The starting design was a nanobody directed at a zeta toxin domain-containing protein from Microlunatus. All structures and binding effects described here are model predictions, not experimental findings.

Target sequence: MLMPTVSSSRPTRESPRPDAAYDLVLVGGVPGAGKSTAIAQATDDLDHVRAVDPEDISWWLRRQLPAGTPYHSYRWLVHFLHTVRVLIQLLQGPAAGRRLVVHDPGTRVRRRGLFLALAHLAGWRTVLLYVDVDRSAAQDGQRRRGRVVESFDEHWHSWQALRPQLVANAEQSGPPRADQATQVGSTLARSEPSDAVLLVDRATAARTLRQLC

Starting nanobody: QVQLQESGGGLEQAGDSLRLSCAASGLTSSNTAYGWFRQAPGKEREFVAYILVSVGLTYYTNSVKGRFTISRDNAKNTVYLQMNSLKPEDTAVYYCARGKYFINGENEETYDYWGQGTQVTVSS

Backbone model:
Amino acid sequence: MLMPTVSSSRPTRESPRPDAAYDLVLVGGVPGAGKSTAIAQATDDLDHVRAVDPEDISWWLRRQLPAGTPYHSYRWLVHFLHTVRVLIQLLQGPAAGRRLVVHDPGTRVRRRGLFLALAHLAGWRTVLLYVDVDRSAAQDGQRRRGRVVESFDEHWHSWQALRPQLVANAEQSGPPRADQATQVGSTLARSEPSDAVLLVDRATAARTLRQLC
Amino acid sequence: QVQLQESGGGLEQAGDSLRLSCAASGLTSSNTAYGWFRQAPGKEREFVAYILVSVGLTYYTNSVKGRFTISRDNAKNTVYLQMNSLKPEDTAVYYCARGKYFINGENEETYDYWGQGTQVTVSS
Repeated sequence: MLMPTVSSSRPTRESPRPDAAYDLVLVGGVPGAGKSTAIAQATDDLDHVRAVDPEDISWWLRRQLPAGTPYHSYRWLVHFLHTVRVLIQLLQGPAAGRRLVVHDPGTRVRRRGLFLALAHLAGWRTVLLYVDVDRSAAQDGQRRRGRVVESFDEHWHSWQALRPQLVANAEQSGPPRADQATQVGSTLARSEPSDAVLLVDRATAARTLRQLC
Repeated sequence: QVQLQESGGGLEQAGDSLRLSCAASGLTSSNTAYGWFRQAPGKEREFVAYILVSVGLTYYTNSVKGRFTISRDNAKNTVYLQMNSLKPEDTAVYYCARGKYFINGENEETYDYWGQGTQVTVSS
């Protein structure tokens, strides 16, 4: 089947899109959920998508450090640089025809709140895409990557507080109620009503992310 | 309580078009999916299409891509399945379904609420 004769540059890539398009996807879930895999599978061949993932920084730092340096000794720097890189990208604001995909667990309420607040102020149209996994599957995912994080239990507990709110929000009429806010749920309640929130499993995460891009 | 009512089924000839409707009452949350499934005589129920309410994304089984279109009217809280270029193998009972949240829209276990079904028969 032949492609249409329209040029390879679609109208949406040559001019700002007027509305309805999401330009930011925050990919959340506990460590080991498969977020980096989903991002890579969905976006590696898309030139108009910029993916920001701590894996990139981790790989770069590992090349700069002596062989055998344990990950836990520089993990803090990986996440610090990732956070700074995300903030810089958000401050630049959306660009026509481009998408930003950010790896973020979303289980750290204050960081999620900062990202969402800045995204809102800078004009991003945001989708929160959470990858749902069992505790054991997440821990197995971490072991296969060779990066078992000390704070996994903290992330898991935060996720267990957040996940029911995502499910309950899917059942409610109208916007999320602010009076249901806990430390975990308060940032979700402060997201804009126009922001989208999706909960997916590993099997559909990459496909859904690709469709968003 | 969510209730789903399908309508628009009937007898058509191959090559014709038909639009199914699924009227939903109850919850209108943006974090859900609507799906269409079908069950041909003597066969298991199979996935046809879904739509993610919050983002408007759609997905189709391969046998209907390019022929069927799922859509939603927010004002009427109604989901449609536009079925073009009908084939005899499209003959089935079509079911509308709605989930509380999206995990895997192809999987029947994602869906908590089901309609009664509407018969579509396509004669050659």

Residues are numbered sequentially along each chain, not by an antibody scheme, and every swap was in the binder.

The binder sat across a target strand, A196 to V200, and the helices on either side. Its CDR1 reached target A170 and V197. CDR2 laid L52, V55 and L57 over target Y22, L198, Q211 and L212, while CDR3 ran from target V167 across the strand to T204. Binder Y50, Y59 and E106 converged on target R207.

## Variant 1: L57E

Against the starting design, L57E lost heavily on predicted affinity. The CDR2 leucine had packed against target Q211 and L212, and with glutamate the model found no reliable placement for the binder. Burying a charge beside a leucine was probably costly.

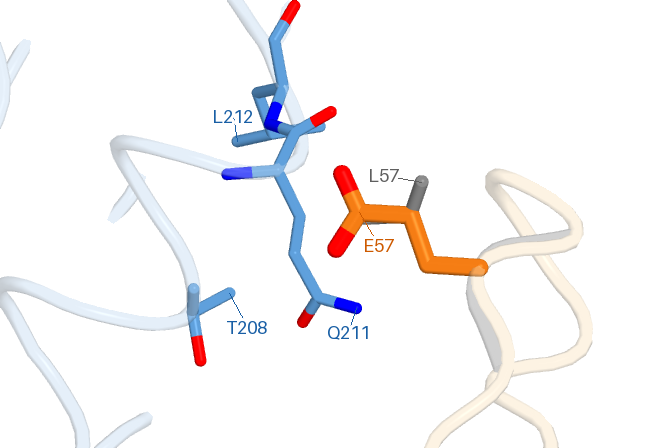
L57E overlaid on the earlier pose near target T208, Q211 and L212, with the old side chain gray, the new one orange and target residues blue. Here and below, any dashes link polar atoms that lie close in one sampled model; the description keeps to bonds found in a majority of the models.

## Variant 2: S29P+L52A+R98N

Given S29P+L52A+R98N, the model expected greatly diminished binding. In CDR1, S29 had hydrogen-bonded to the backbone of target N169 and A170, which proline cannot do. L52 had covered target L198, and R98 in CDR3 had only grazed A170. No convincing complex emerged, and the blame could not be divided.

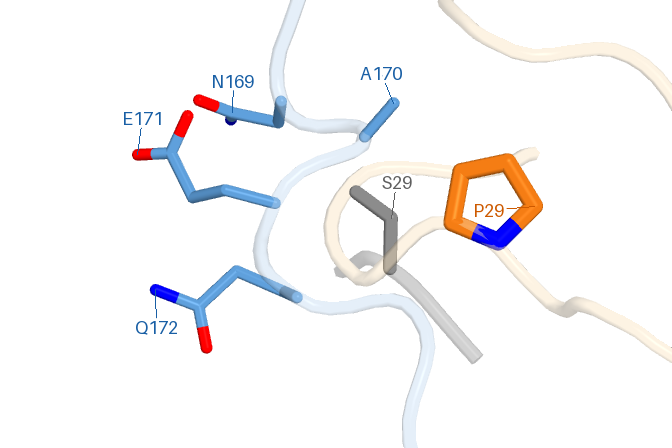
S29P beside target N169, A170, E171 and Q172.

## Variant 3: N31L+L57I+Y101V

Following N31L+L57I+Y101V, the binder was predicted to bind more strongly. In CDR1, N31 had rested on target V197, whereas leucine reached A170, L198 and L199, a plausible nonpolar match. I57 kept target Q211 and L212, and V101 in CDR3 kept V167 but gave up L199.

Binder S30 gained a hydrogen bond to the target V197 backbone and I103 gained packing on V200, while S54, K100 and F102 lost contacts. The three swaps were carried forward together, their separate contributions unresolved.

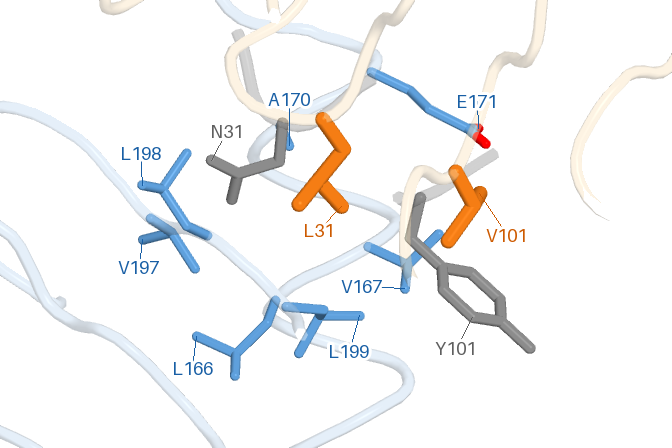
N31L and Y101V among target V167, A170, V197, L198 and L199.

## Variant 4: F102Y

With F102Y, the binder was expected to bind worse than the best design so far. The CDR3 phenylalanine had brushed target L199 and V200; tyrosine did likewise and also skimmed R163. The pose shifted, and binder L31 picked up target V197. The added hydroxyl may have been hard to accommodate.

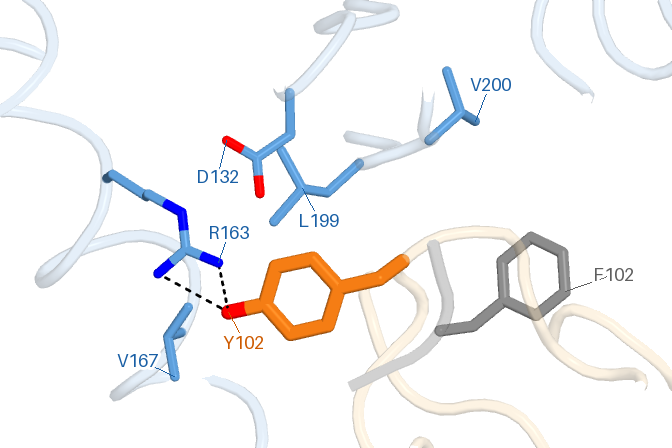
F102Y near target R163, L199 and V200.

## Variant 5: Y50F+F102W+I103L

The computed outcome of Y50F+F102W+I103L was a greatly destabilized complex, with no dependable pose. Y50F removed the hydroxyl that had bonded to target R207, and F102W enlarged the ring near L199 and V200. I103L reshaped a residue that had packed on target V200 and D201. Any of these could have mattered.

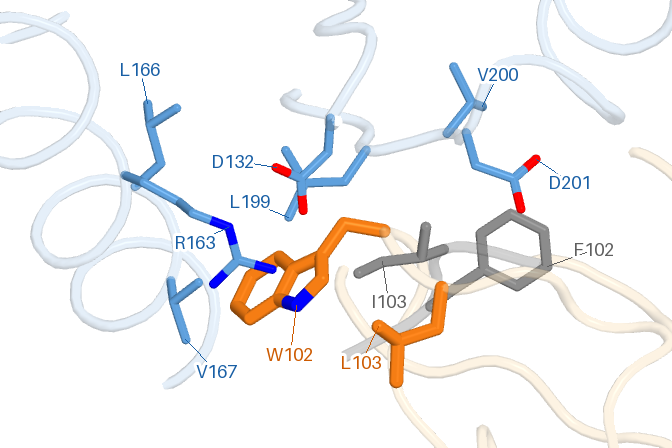
I103L and F102W overlaid on the earlier pose near target L199, V200 and D201.

## Variant 6: T58V+N104Q

In this model, T58V+N104Q left the binder much worse at binding, and its position became uncertain. T58 in CDR2 had bonded to target Q211 through its backbone, which valine could in principle retain. N104 in CDR3 had hydrogen-bonded to target D201 and packed on D201 and T204. Glutamine may have overshot, though neither swap was tested alone.

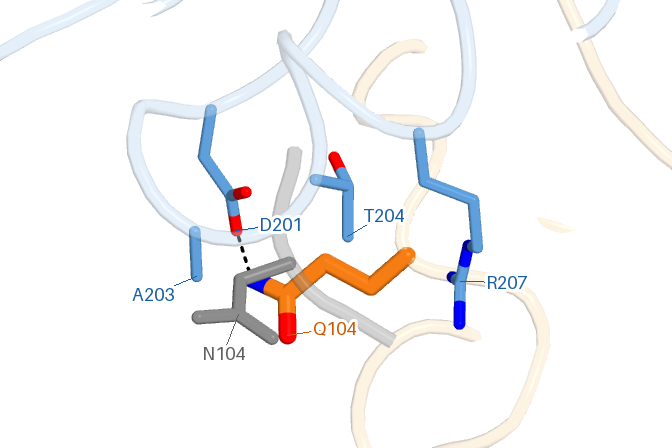
N104Q near target D201, A203, T204 and R207.

## Variant 7: Y50L

Against the best design so far, Y50L lost by a wide margin on predicted affinity. Leucine had neither the ring nor the hydroxyl with which tyrosine had reached target R207. The model could no longer settle the binder, suggesting that nonpolar bulk was insufficient here.

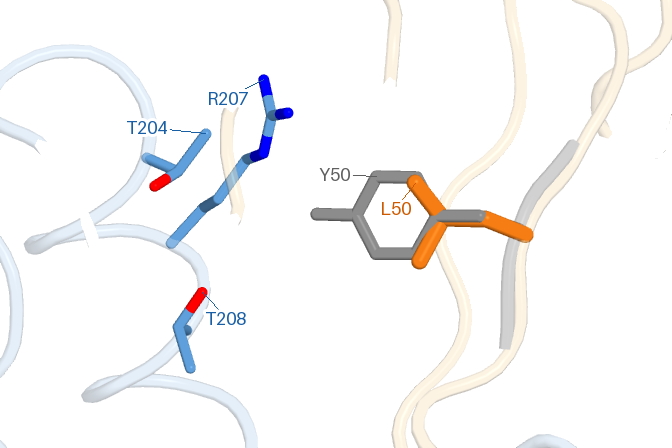
Y50L overlaid on the earlier pose near target T204, R207 and T208.

## Variant 8: S54V+Y59W

Given S54V+Y59W, the model expected improved binding, and both CDR2 swaps were kept. S54 had lightly contacted target Y22 and L198, while valine grazed only Y22. W59 packed on target R207 without tyrosine's hydrogen bond, and binder V55 lost target L212.

The contacts alone did not explain the gain. A broad indole can lie favorably against arginine, but that remained an inference from a paired change.

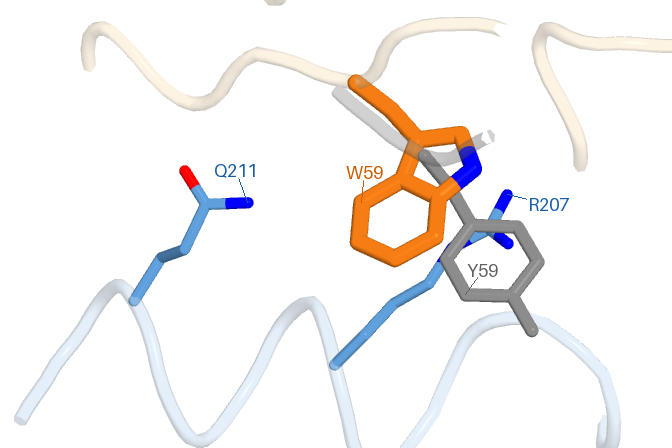
Y59W beside target R207 and Q211.

## Variant 9: F102D

Following F102D, the binder was predicted to bind far more weakly and had no trustworthy pose. Phenylalanine had made only slight contact with target L199 and V200, yet a small charged group was a poor substitute. Together with F102Y, this suggested that the position favored a fully nonpolar side chain.

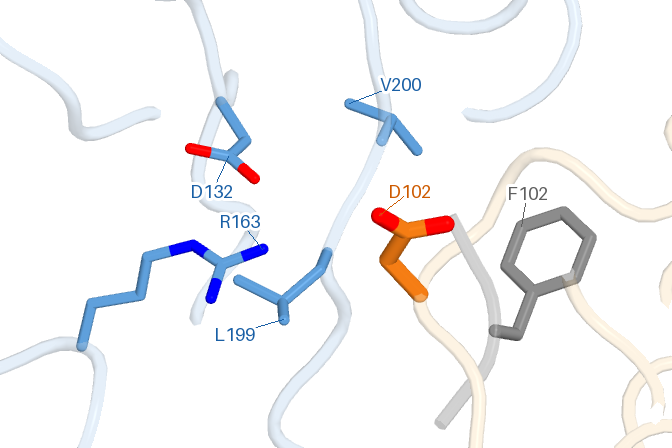
F102D overlaid on the earlier pose near target D132, R163, L199 and V200.

## Variant 10: V55S+T58F

With V55S+T58F, the binder was expected to bind much worse. Serine put a hydroxyl where V55 had packed on target Y22 and L198, and phenylalanine added bulk where the T58 backbone had bonded to target Q211. Without a credible complex, neither effect could be singled out.

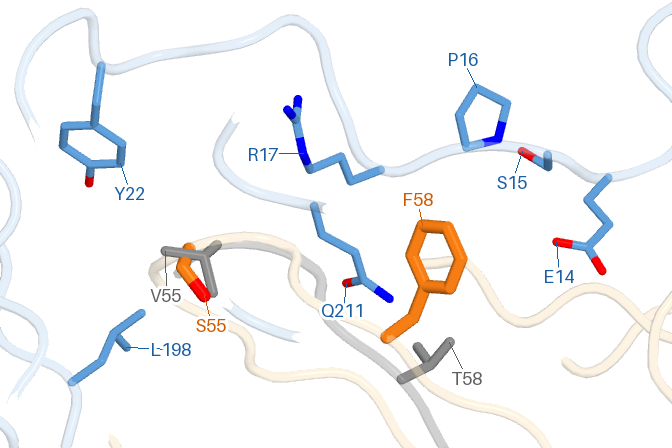
T58F and V55S with target R17, Y22, L198 and Q211.

## Variant 11: T28S+Y50S+I57L

The computed outcome of T28S+Y50S+I57L was severe destabilization, with the binder's placement unresolved. T28 in CDR1 had made no lasting target contact. Serine at 50 kept a hydroxyl but was probably too short to reach target R207, and I57L altered the branching against target Q211 and L212.

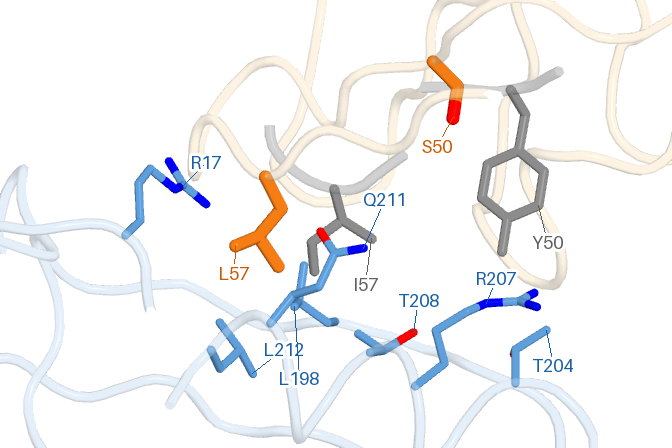
I57L and Y50S near target R207, T208, Q211 and L212.

## Variant 12: S29I+I57T

In this model, S29I+I57T left the binder far worse at binding, with no stable docking predicted. S29 had sat against target A170, where isoleucine might have been crowded. Threonine kept the branching of I57 but offered target Q211 and L212 a smaller, more polar surface. Either could have contributed.

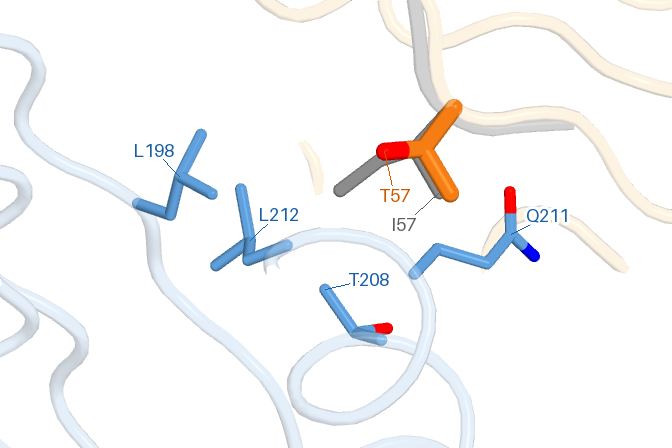
I57T overlaid on the earlier pose near target L198, T208, Q211 and L212.

## Variant 13: V55A

Against the best design so far, V55A won on predicted affinity and was carried forward. Alanine kept valine's contact with target Y22 but released L198. Neighboring binder V54 now packed on both, and L31 gained target V197, although L27 lost target S173. Trimming one side chain apparently let its neighbor seat more closely.

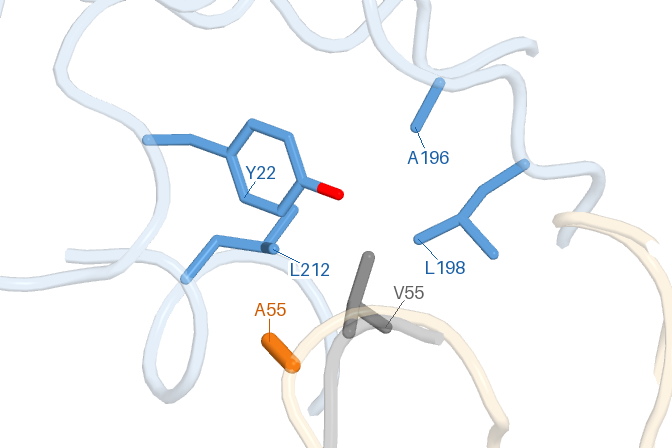
V55A near target Y22, A196, L198 and L212.

## Variant 14: Y50F

Given Y50F, the model expected sharply diminished binding and could not place the binder with any certainty. This was the cleanest test of the position, since the ring remained and only the hydroxyl went. It pointed to the hydrogen bond with target R207 as a key anchor.

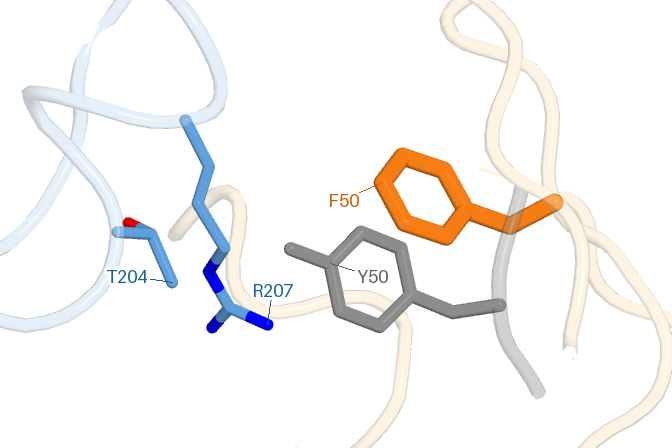
Y50F beside target T204 and R207.

## Variant 15: L52I+I57E+F102W

Following L52I+I57E+F102W, the binder was predicted to bind much more weakly, without a well-defined pose. L52 had only skirted target L198 and T208, and F102 had loosely bordered target L199, V200, T204 and T208. Glutamate again faced target Q211 and L212, which, judging by the first variant, might alone have sufficed.

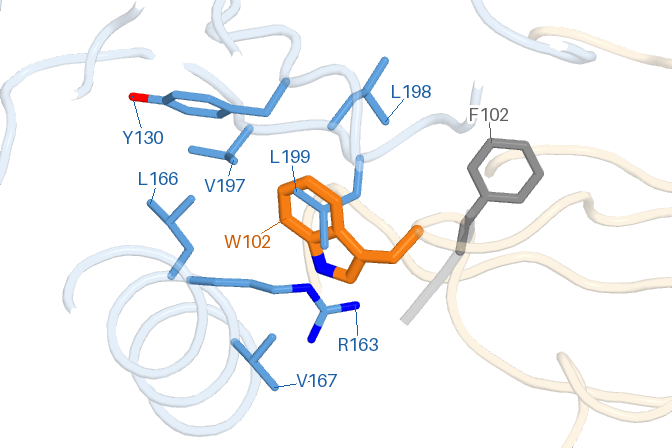
F102W near target R163, V167, L198 and L199.

## Variant 16: I57L

With I57L, the binder was expected to bind far worse. Leucine still packed on target Q211 and L212, so the contacts did not explain the drop. Isoleucine branches closer to the backbone, and that shape may have fitted better. This reversal isolated one swap from the third variant and supported its value, at least in this later design.

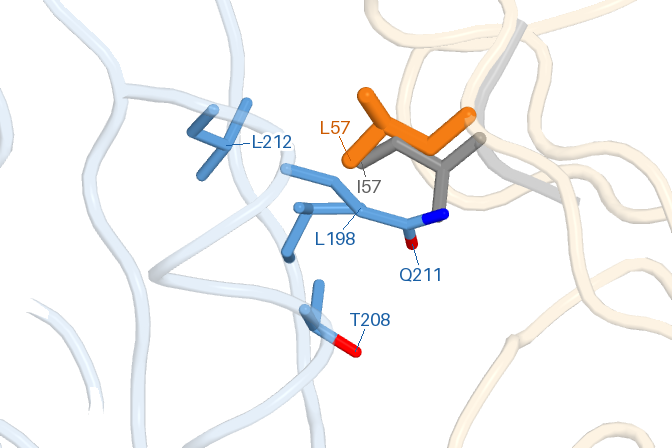
I57L beside target L198, T208, Q211 and L212.

## Variant 17: L27I+L52V+I57V

The computed outcome of L27I+L52V+I57V was a much less stable complex. I27 in CDR1 found target S173, V52 still grazed L198, and V57 added T208 to Q211 and L212. Binder S29, K100 and F102 also gained contacts, while I103 lost target V200. These contacts did not account for the loss, though the shorter valines may have filled the interface less snugly.

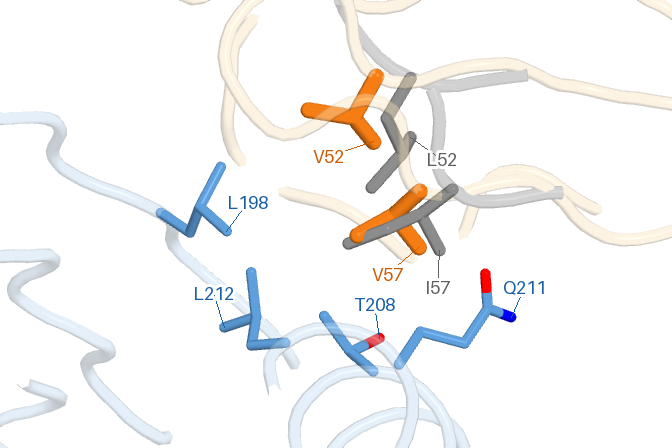
I57V and L52V near target L198, T208, Q211 and L212.

## Variant 18: L31R+Y50F+T58D

In this model, L31R+Y50F+T58D left the binder much worse at binding, with no reliable bound arrangement. Arginine put a charge where L31 had nestled among target V167, A170, V197 and L198, and aspartate replaced T58 beside target Q211. Because Y50F had been so damaging alone, little could be concluded about its companions.

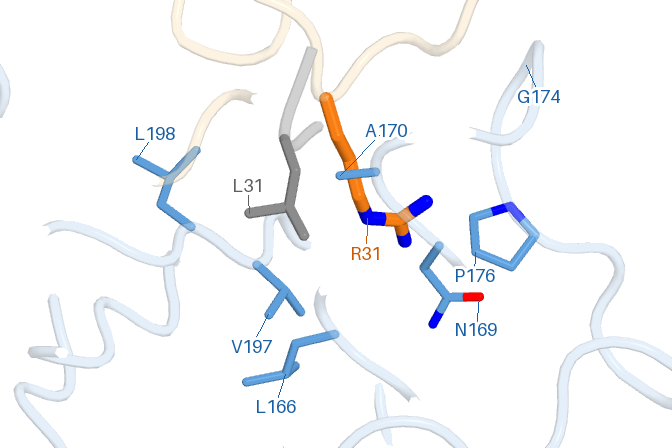
L31R near target L166, A170, V197 and L198.

## What the predictions favored

The best design overall was variant 13, which carried N31L+S54V+V55A+L57I+Y59W+Y101V. It had a confidently modelled interface and was predicted to bind far better than the start.

Final nanobody: QVQLQESGGGLEQAGDSLRLSCAASGLTSSLTAYGWFRQAPGKEREFVAYILVVAGITWYTNSVKGRFTISRDNAKNTVYLQMNSLKPEDTAVYYCARGKVFINGENEETYDYWGQGTQVTVSS

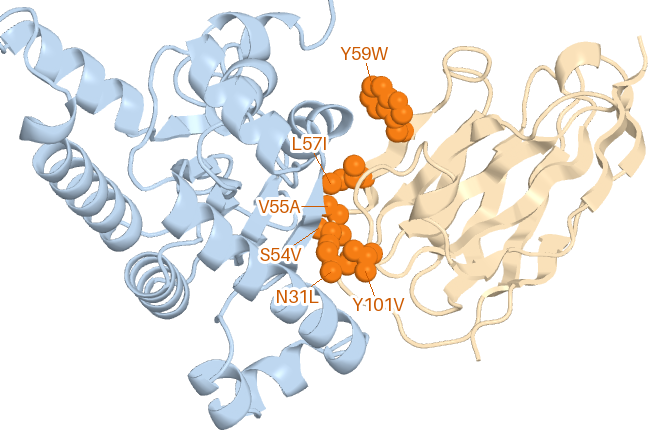
The whole final complex, with the target pale blue, the binder pale orange and side chains that differ from the start as orange spheres.

The predictions favored a binder that surrounded target R207 with a hydrogen bond from Y50, an aromatic face at 59 and a salt bridge from E106. Beside that anchor, they favored nonpolar side chains of particular shapes: isoleucine at 57 against target Q211 and L212, alanine at 55 leaving room for V54 over target Y22 and L198, and phenylalanine at 102 near target L199 and V200.

Binder L31 and V101 covered the nonpolar patch around target V167, though they were only introduced as part of a group. Binder S30, T58, I103 and N104 supplied hydrogen bonds to target V197, Q211, T204 and D201, respectively, but none was tested alone.

The clearest things to avoid, according to the model, were replacing Y50, putting leucine or an acidic residue at 57, and adding a hydroxyl or negative charge at 102. A close fit appeared to matter more than simply touching additional target residues.